Engineer: The target is a uracil DNA glycosylase superfamily protein from Rhodobacterales.

Target sequence: MKTSERLDRDAWEARLREVERAGGFRQGYKLLYCPWAALQGSHMTFLSLNPGRPPREAELRVVSDERGNSYEVEQATTRSPLTDQFLRMCALLDVAPAQVLTGVVAPFRSDGWSALSPDQRRAALELGRAFWREALASPGRQGPLVVCSDQAAKLVTDLLDARLEETLPAGWGNIAIRCFRGAEDQRIVQLPHLSRFRLFGRPQSEPALARAFGLAAGETA

Starting minibinder sequence: GETVEERAERLAKELRQMQARLRALHANGKIPAEDLYDLMLPANDFARQMALISKQGDPADREDYMRVLLDELQTFLDAVNSFADQQ

Backbone model:
Amino acid sequence: MKTSERLDRDAWEARLREVERAGGFRQGYKLLYCPWAALQGSHMTFLSLNPGRPPREAELRVVSDERGNSYEVEQATTRSPLTDQFLRMCALLDVAPAQVLTGVVAPFRSDGWSALSPDQRRAALELGRAFWREALASPGRQGPLVVCSDQAAKLVTDLLDARLEETLPAGWGNIAIRCFRGAEDQRIVQLPHLSRFRLFGRPQSEPALARAFGLAAGETA
Amino acid sequence: GETVEERAERLAKELRQMQARLRALHANGKIPAEDLYDLMLPANDFARQMALISKQGDPADREDYMRVLLDELQTFLDAVNSFADQQ
Repeated sequence: MKTSERLDRDAWEARLREVERAGGFRQGYKLLYCPWAALQGSHMTFLSLNPGRPPREAELRVVSDERGNSYEVEQATTRSPLTDQFLRMCALLDVAPAQVLTGVVAPFRSDGWSALSPDQRRAALELGRAFWREALASPGRQGPLVVCSDQAAKLVTDLLDARLEETLPAGWGNIAIRCFRGAEDQRIVQLPHLSRFRLFGRPQSEPALARAFGLAAGETA
Repeated sequence: GETVEERAERLAKELRQMQARLRALHANGKIPAEDLYDLMLPANDFARQMALISKQGDPADREDYMRVLLDELQTFLDAVNSFADQQ
């Protein structure tokens, strides 16, 4: 079987449905917050841990969002802190949302990570690890990889054989931004949970963000 | 040691104390409204999640779900108290 078939959207949908059924997930899933085509080329990758509860009237089962990047498409109807932070990040790094490979490592919707059983969390992470192993190896992927949460960062840094280079103050007490370097000189930036700790557009966080992404002084202003 | 239920009660109290501390800091001009609102959203969500887990039917599942949430809440409380101490 050729490599392109391992990233076959229909095949991954079938796998998501099987794990959903076997694991007793009841609120659907969302794997990619961007079109499937972003797997072939991107200028930044943004990964978080898991989706939350489905929005009202949203499609419950989403392999990829073919409307475009979900944070951009949904900004007018979803005024979440995470959406604002994602869009500000894109602006700071001069990357259009359409050029961001965006998704989660544990794709099953829930009321939160703590609302999943241990078996559900393992099944979700096992599926996500299998998917992102192939997705992150894509030669068309460029630019930094941004990851939120310790669980997602652990998965990503393991897959990319990454080493911690620097820990920076995020501007929220002892909360840190962690900078890793992966295989092929991949820049990986672990941010705190952006739905809990605003960073982009906040002056106290700007020096650490500029350093983490290698920006010249003044570019975060 | 401390049971999951006892930890939940202690951290719920600490969460309420932290929320009161943040409101006082804002009222005294020590933090801007944006910082207060940014931190209150997740604080309220932790309280909501604890209430939802307390209603789970299976006691073993309830305890396990709560343990994971309390670990996350402890991390959040530590971070916010560190921030508050610096103000």

Analyst: All the structures and binding effects we discuss are computed predictions, not measurements.

Engineer: The first trial is F83L, in the binder's third helix. How does it fare?

Analyst: It is predicted to impair binding severely, so the starting design remains the running best. Binder Phe83 rests against Trp172, in a target loop. The leucine variant cannot be placed on the target with confidence, so its contacts are unknown. A plausible reading is that the tryptophan needs a broad aromatic partner, which the smaller, branched leucine cannot provide.

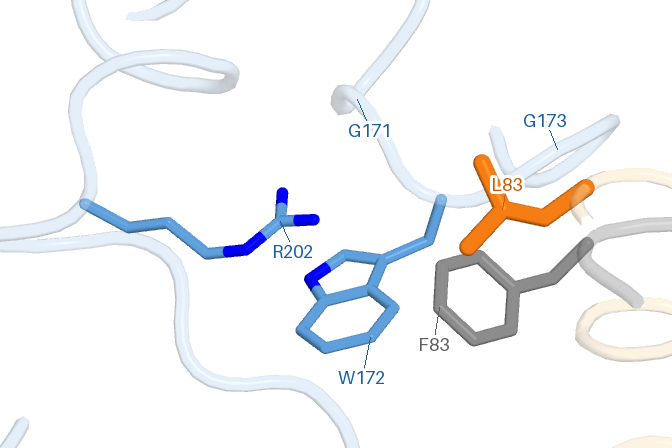
F83L beside target Trp172 and Arg202, with the old side chain gray, the new one orange and target residues blue. Dashes in these pictures mark polar contacts in a single prediction; only those that persist from model to model count as bonds in the text.

Engineer: What about Y65Q, earlier in the same helix?

Analyst: That is far superior by the score and becomes the running best. Tyr65 lies along target Ala115, Leu116 and Ser117. Glutamine instead meets Ser114 and Ala115 and forms a hydrogen bond to the Ala115 backbone. This stretch of the target seems to suit a slim, flexible amide that can pair with its main chain better than a bulky ring.

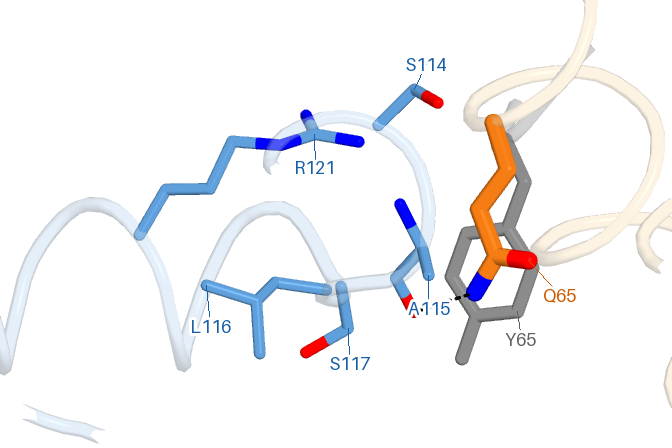
Y65Q with target Ser114, Ala115, Leu116 and Ser117.

Engineer: With Gln65 in place, what does L70A do in the third helix?

Analyst: Predicted binding is essentially unchanged, and Leu70 stays. Neither leucine nor alanine has a lasting contact with the target here, which probably explains why shortening the side chain matters so little.

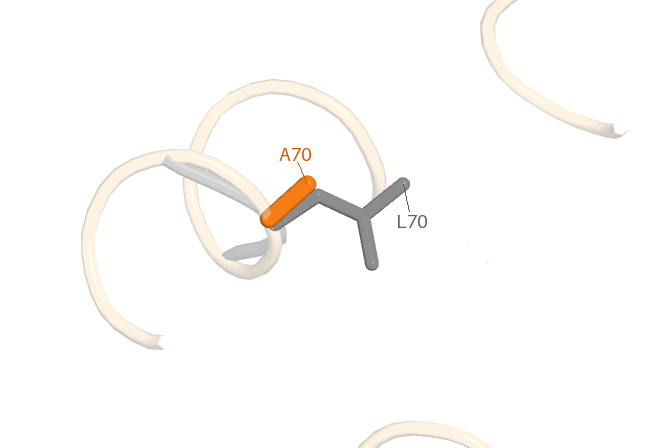
L70A, with no target residue near enough to be drawn.

Engineer: And D61L, near the start of that helix?

Analyst: It is predicted to improve binding and joins the running best. Asp61 has no consistent partner on the target, whereas leucine reaches target Ser117. Binder Gln49 also regains the hydrogen bond to target Ser114 seen in the starting design. Leucine is easier to shield from water than a carboxylate, which may help this end of the helix settle against the target.

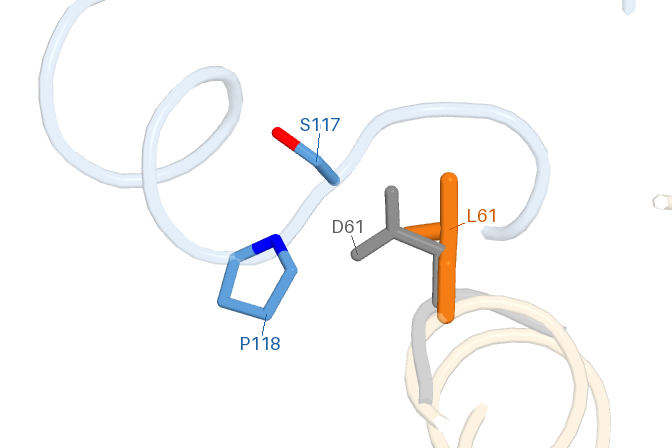
D61L next to target Ser117 and Pro118.

Engineer: Moving to the binder's second helix, how does P42A do?

Analyst: This substitution is predicted to boost binding, and it is carried forward with Y65Q/D61L. Proline and alanine both touch target Arg196, but the surroundings change. Binder Asp38 and Leu41 now meet target Pro81, and binder Arg48 meets target Arg53, although Asp38 gives up its salt bridge to target Arg198. Proline interrupts a helix's backbone hydrogen bonding, so alanine may allow a more regular helix that lies better along the target.

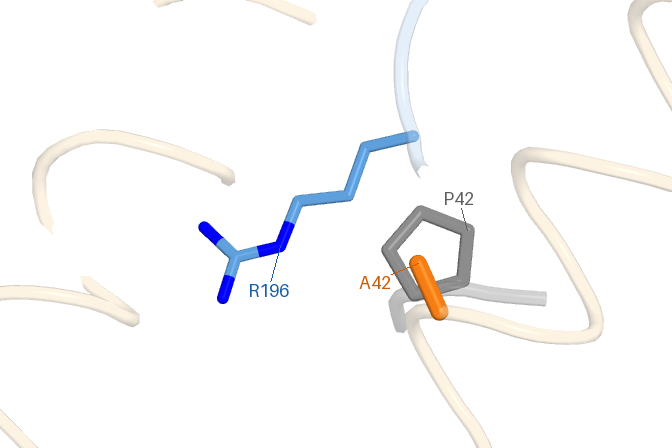
P42A alongside target Arg196.

Engineer: R48E reverses a charge on that helix. What follows?

Analyst: The two designs are about level by the score, so Arg48 is retained. The arginine touches target Arg53 despite their shared positive charge, and it hydrogen bonds to the backbone of target Asp111. Glutamate exchanges these for a salt bridge with Arg53. The better charge pairing may simply offset the contacts given up.

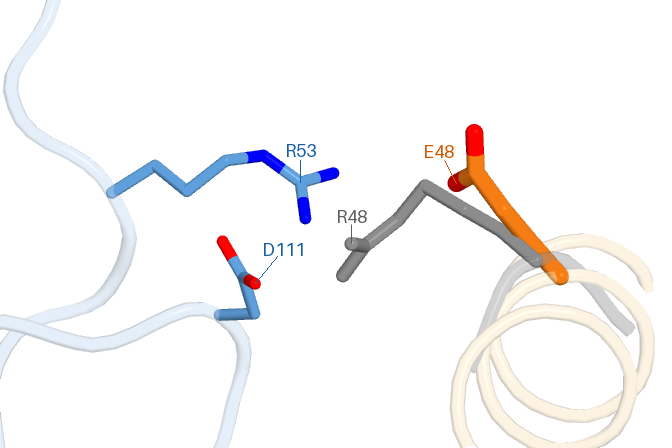
R48E with target Arg53 and Asp111.

Engineer: How does F76Q, in the third helix, compare?

Analyst: It makes no appreciable difference to predicted binding, and the running best keeps Phe76. The ring contacts target Arg196 and Phe197, while glutamine holds on to Phe197 alone. An aromatic side chain appears dispensable here, even facing an aromatic target residue.

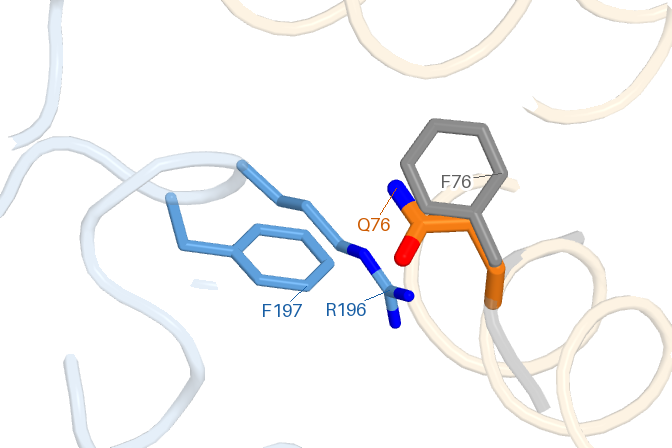
F76Q opposite target Arg196 and Phe197.

Engineer: Back at binder position 83, what happens with F83Y?

Analyst: Tyrosine is inferior by the score, so Phe83 stays. Either ring lies against target Trp172. With tyrosine, binder Glu34 and Asp38 gain salt bridges to target Arg198, and binder Gln86 reaches target Gly173. However, binder Asp38 and Leu41 leave target Pro81, and binder Arg48 no longer rests on target Arg53. Accommodating the added hydroxyl may shift the binder enough to disturb its second helix.

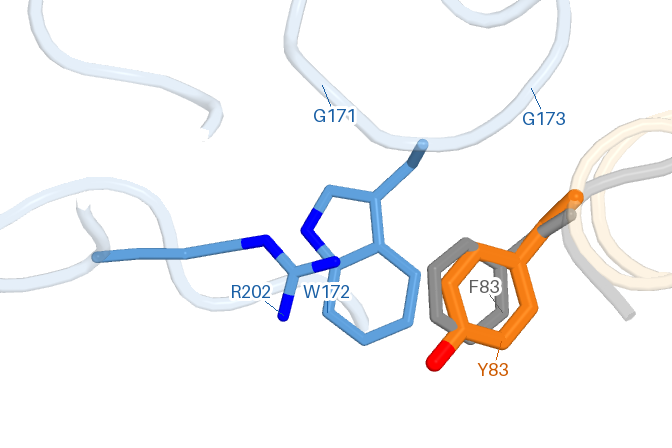
F83Y among target Gly171, Trp172, Gly173 and Arg202.

Engineer: What does Q86L do, near the binder's C-terminus?

Analyst: It is neutral by the score and is not adopted. Glutamine and leucine both only graze target Gly173, so a more hydrophobic side chain presumably finds little surface to bury.

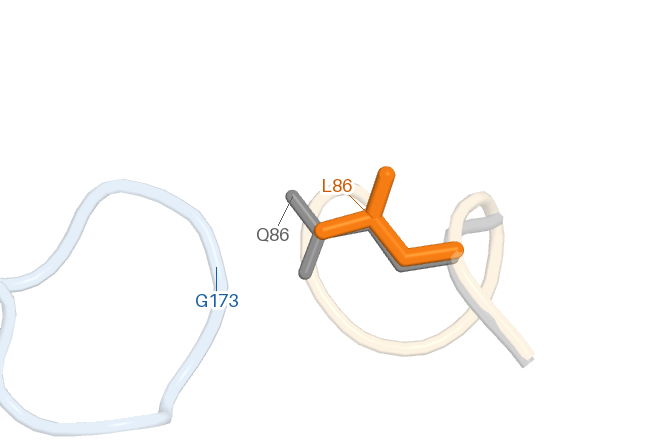
Q86L near target Gly173.

Engineer: D35Q removes a charge from the second helix. What is the effect?

Analyst: It is predicted to diminish binding, and Asp35 is kept. The aspartate sits against target Trp172 and forms salt bridges with target Arg198 and Arg202. Glutamine preserves only the tryptophan contact. Binder Asp38 picks up a bridge to Arg198, but binder Leu41 and Arg48 slip off target Pro81 and Arg53, respectively. The likely lesson is that a neutral amide cannot stand in for a negative charge beside these arginines.

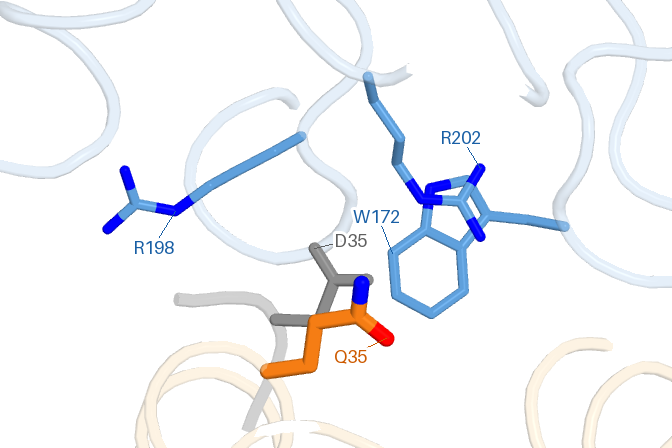
D35Q with target Trp172, Arg198 and Arg202.

Engineer: And S82T, in the third helix?

Analyst: Predicted binding holds steady, leaving Ser82 in place. Serine hydrogen bonds to the backbone of target Asn174, whereas threonine, with its extra methyl group, leans on target Gly173. That looks like an even trade along this loop.

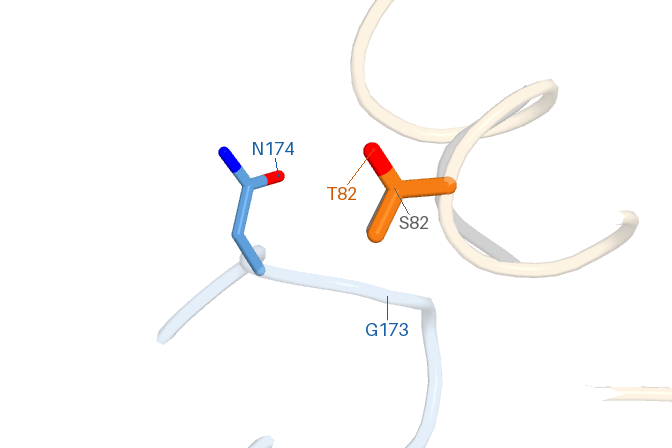
S82T beside target Gly173 and Asn174.

Engineer: What comes of L25M, in the first helix?

Analyst: The variant roughly ties with the running best by the score, so Leu25 remains. Neither side chain engages the target in a sustained way, and exchanging similarly sized hydrophobic residues probably disturbs the binder little.

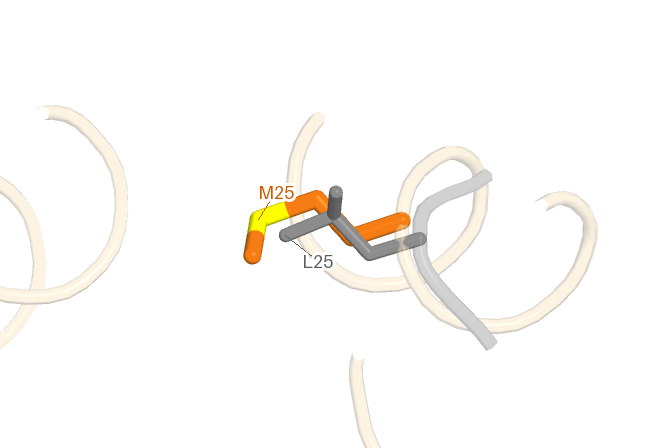
L25M, with no target residue close enough to appear.

Engineer: D38K puts a positive charge on the second helix. How does that trial go?

Analyst: Binding is predicted to stay about the same, and the substitution is not taken up. Asp38 touches target Pro81. The longer lysine hydrogen bonds to the backbones of target Pro81 and Leu194 and runs alongside target Arg196 and Arg198. Arg198 also gains a salt bridge with binder Glu34 and closer packing with binder Asp35. The cost of confining a flexible, positive side chain near arginines may cancel the benefit of these added contacts.

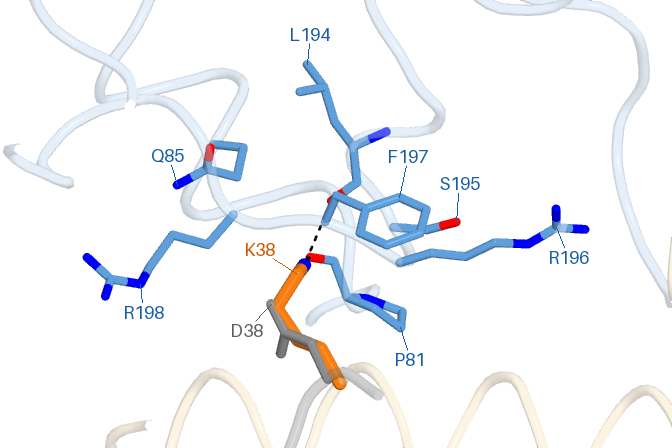
D38K amid target Pro81, Leu194, Arg196 and Arg198.

Engineer: What about L41H, one turn further along?

Analyst: It is predicted to impair binding, so the running best keeps Leu41. Leucine makes a nonpolar contact with target Pro81, while histidine finds no stable partner. Binder Arg48 also loses its packing against target Arg53 and its hydrogen bond to the target Asp111 backbone, though binder Gln86 gains contact with target Gly173. The more polar imidazole seems a poor match for proline's hydrocarbon ring.

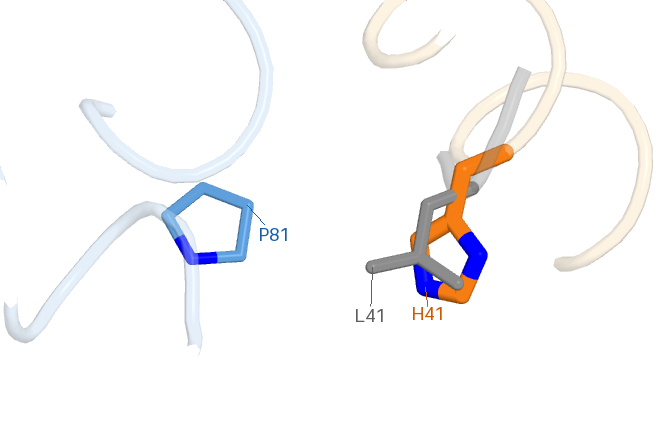
L41H near target Pro81.

Engineer: And A42F, at the neighboring position?

Analyst: Phenylalanine is far inferior by the score, and Ala42 stays. Alanine touches target Arg196, and the ring reaches target Ser195 as well. But binder Glu34 parts from target Arg198, and binder Asp38 and Leu41 both lose target Pro81. The bulky ring probably props the helix away from the target. Together with the proline result, this suggests that the position needs a residue that is both small and suited to a helix.

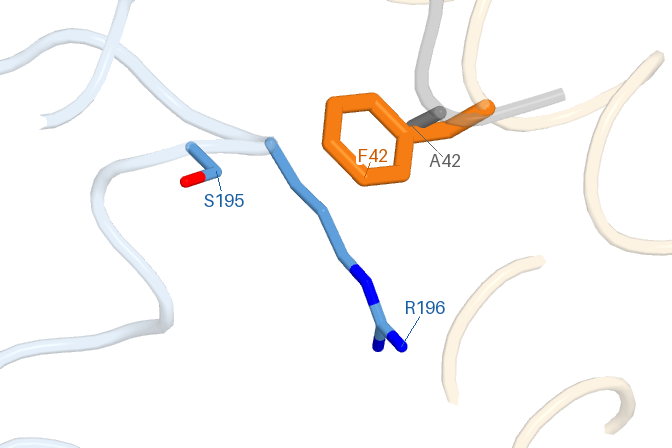
A42F with target Ser195 and Arg196.

Engineer: Which design is the best overall?

Analyst: The one carrying P42A/D61L/Y65Q. It is far superior to the start by the score, and its interface is predicted with confidence.

Final sequence: GETVEERAERLAKELRQMQARLRALHANGKIPAEDLYDLMLAANDFARQMALISKQGDPALREDQMRVLLDELQTFLDAVNSFADQQ

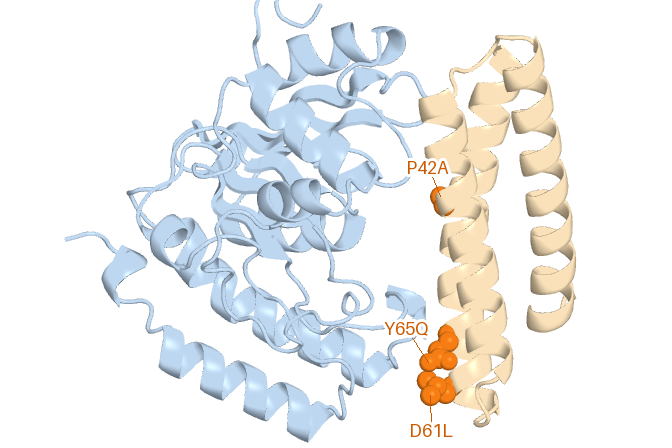
The whole final complex, with the target pale blue, the binder pale orange and the P42A/D61L/Y65Q side chains as orange spheres.

Engineer: So what does this target want from a binder?

Analyst: The predictions favor an interface built from the binder's second and third helices. Around target Trp172, they favor phenylalanine at binder position 83 and a negatively charged Asp35 that also pairs with target Arg198 and Arg202. Along the second helix, they favor nonpolar Leu41 against target Pro81 and small Ala42 against target Arg196. At the target's stretch from Ser114 to Ser117, they favor binder Gln65 for its hydrogen bond to the backbone and Leu61 for packing. Binder Leu39 and Phe46 also make modelled contacts, but no trial tests them.

Binder positions 38, 48, 76 and 82 touch the target yet tolerate the substitutions tried, so a new contact alone does not ensure stronger predicted binding. The choices to avoid, by these predictions, are leucine or tyrosine at 83, a neutral amide at 35, histidine at 41, proline or a bulky ring at 42, aspartate at 61 and tyrosine at 65.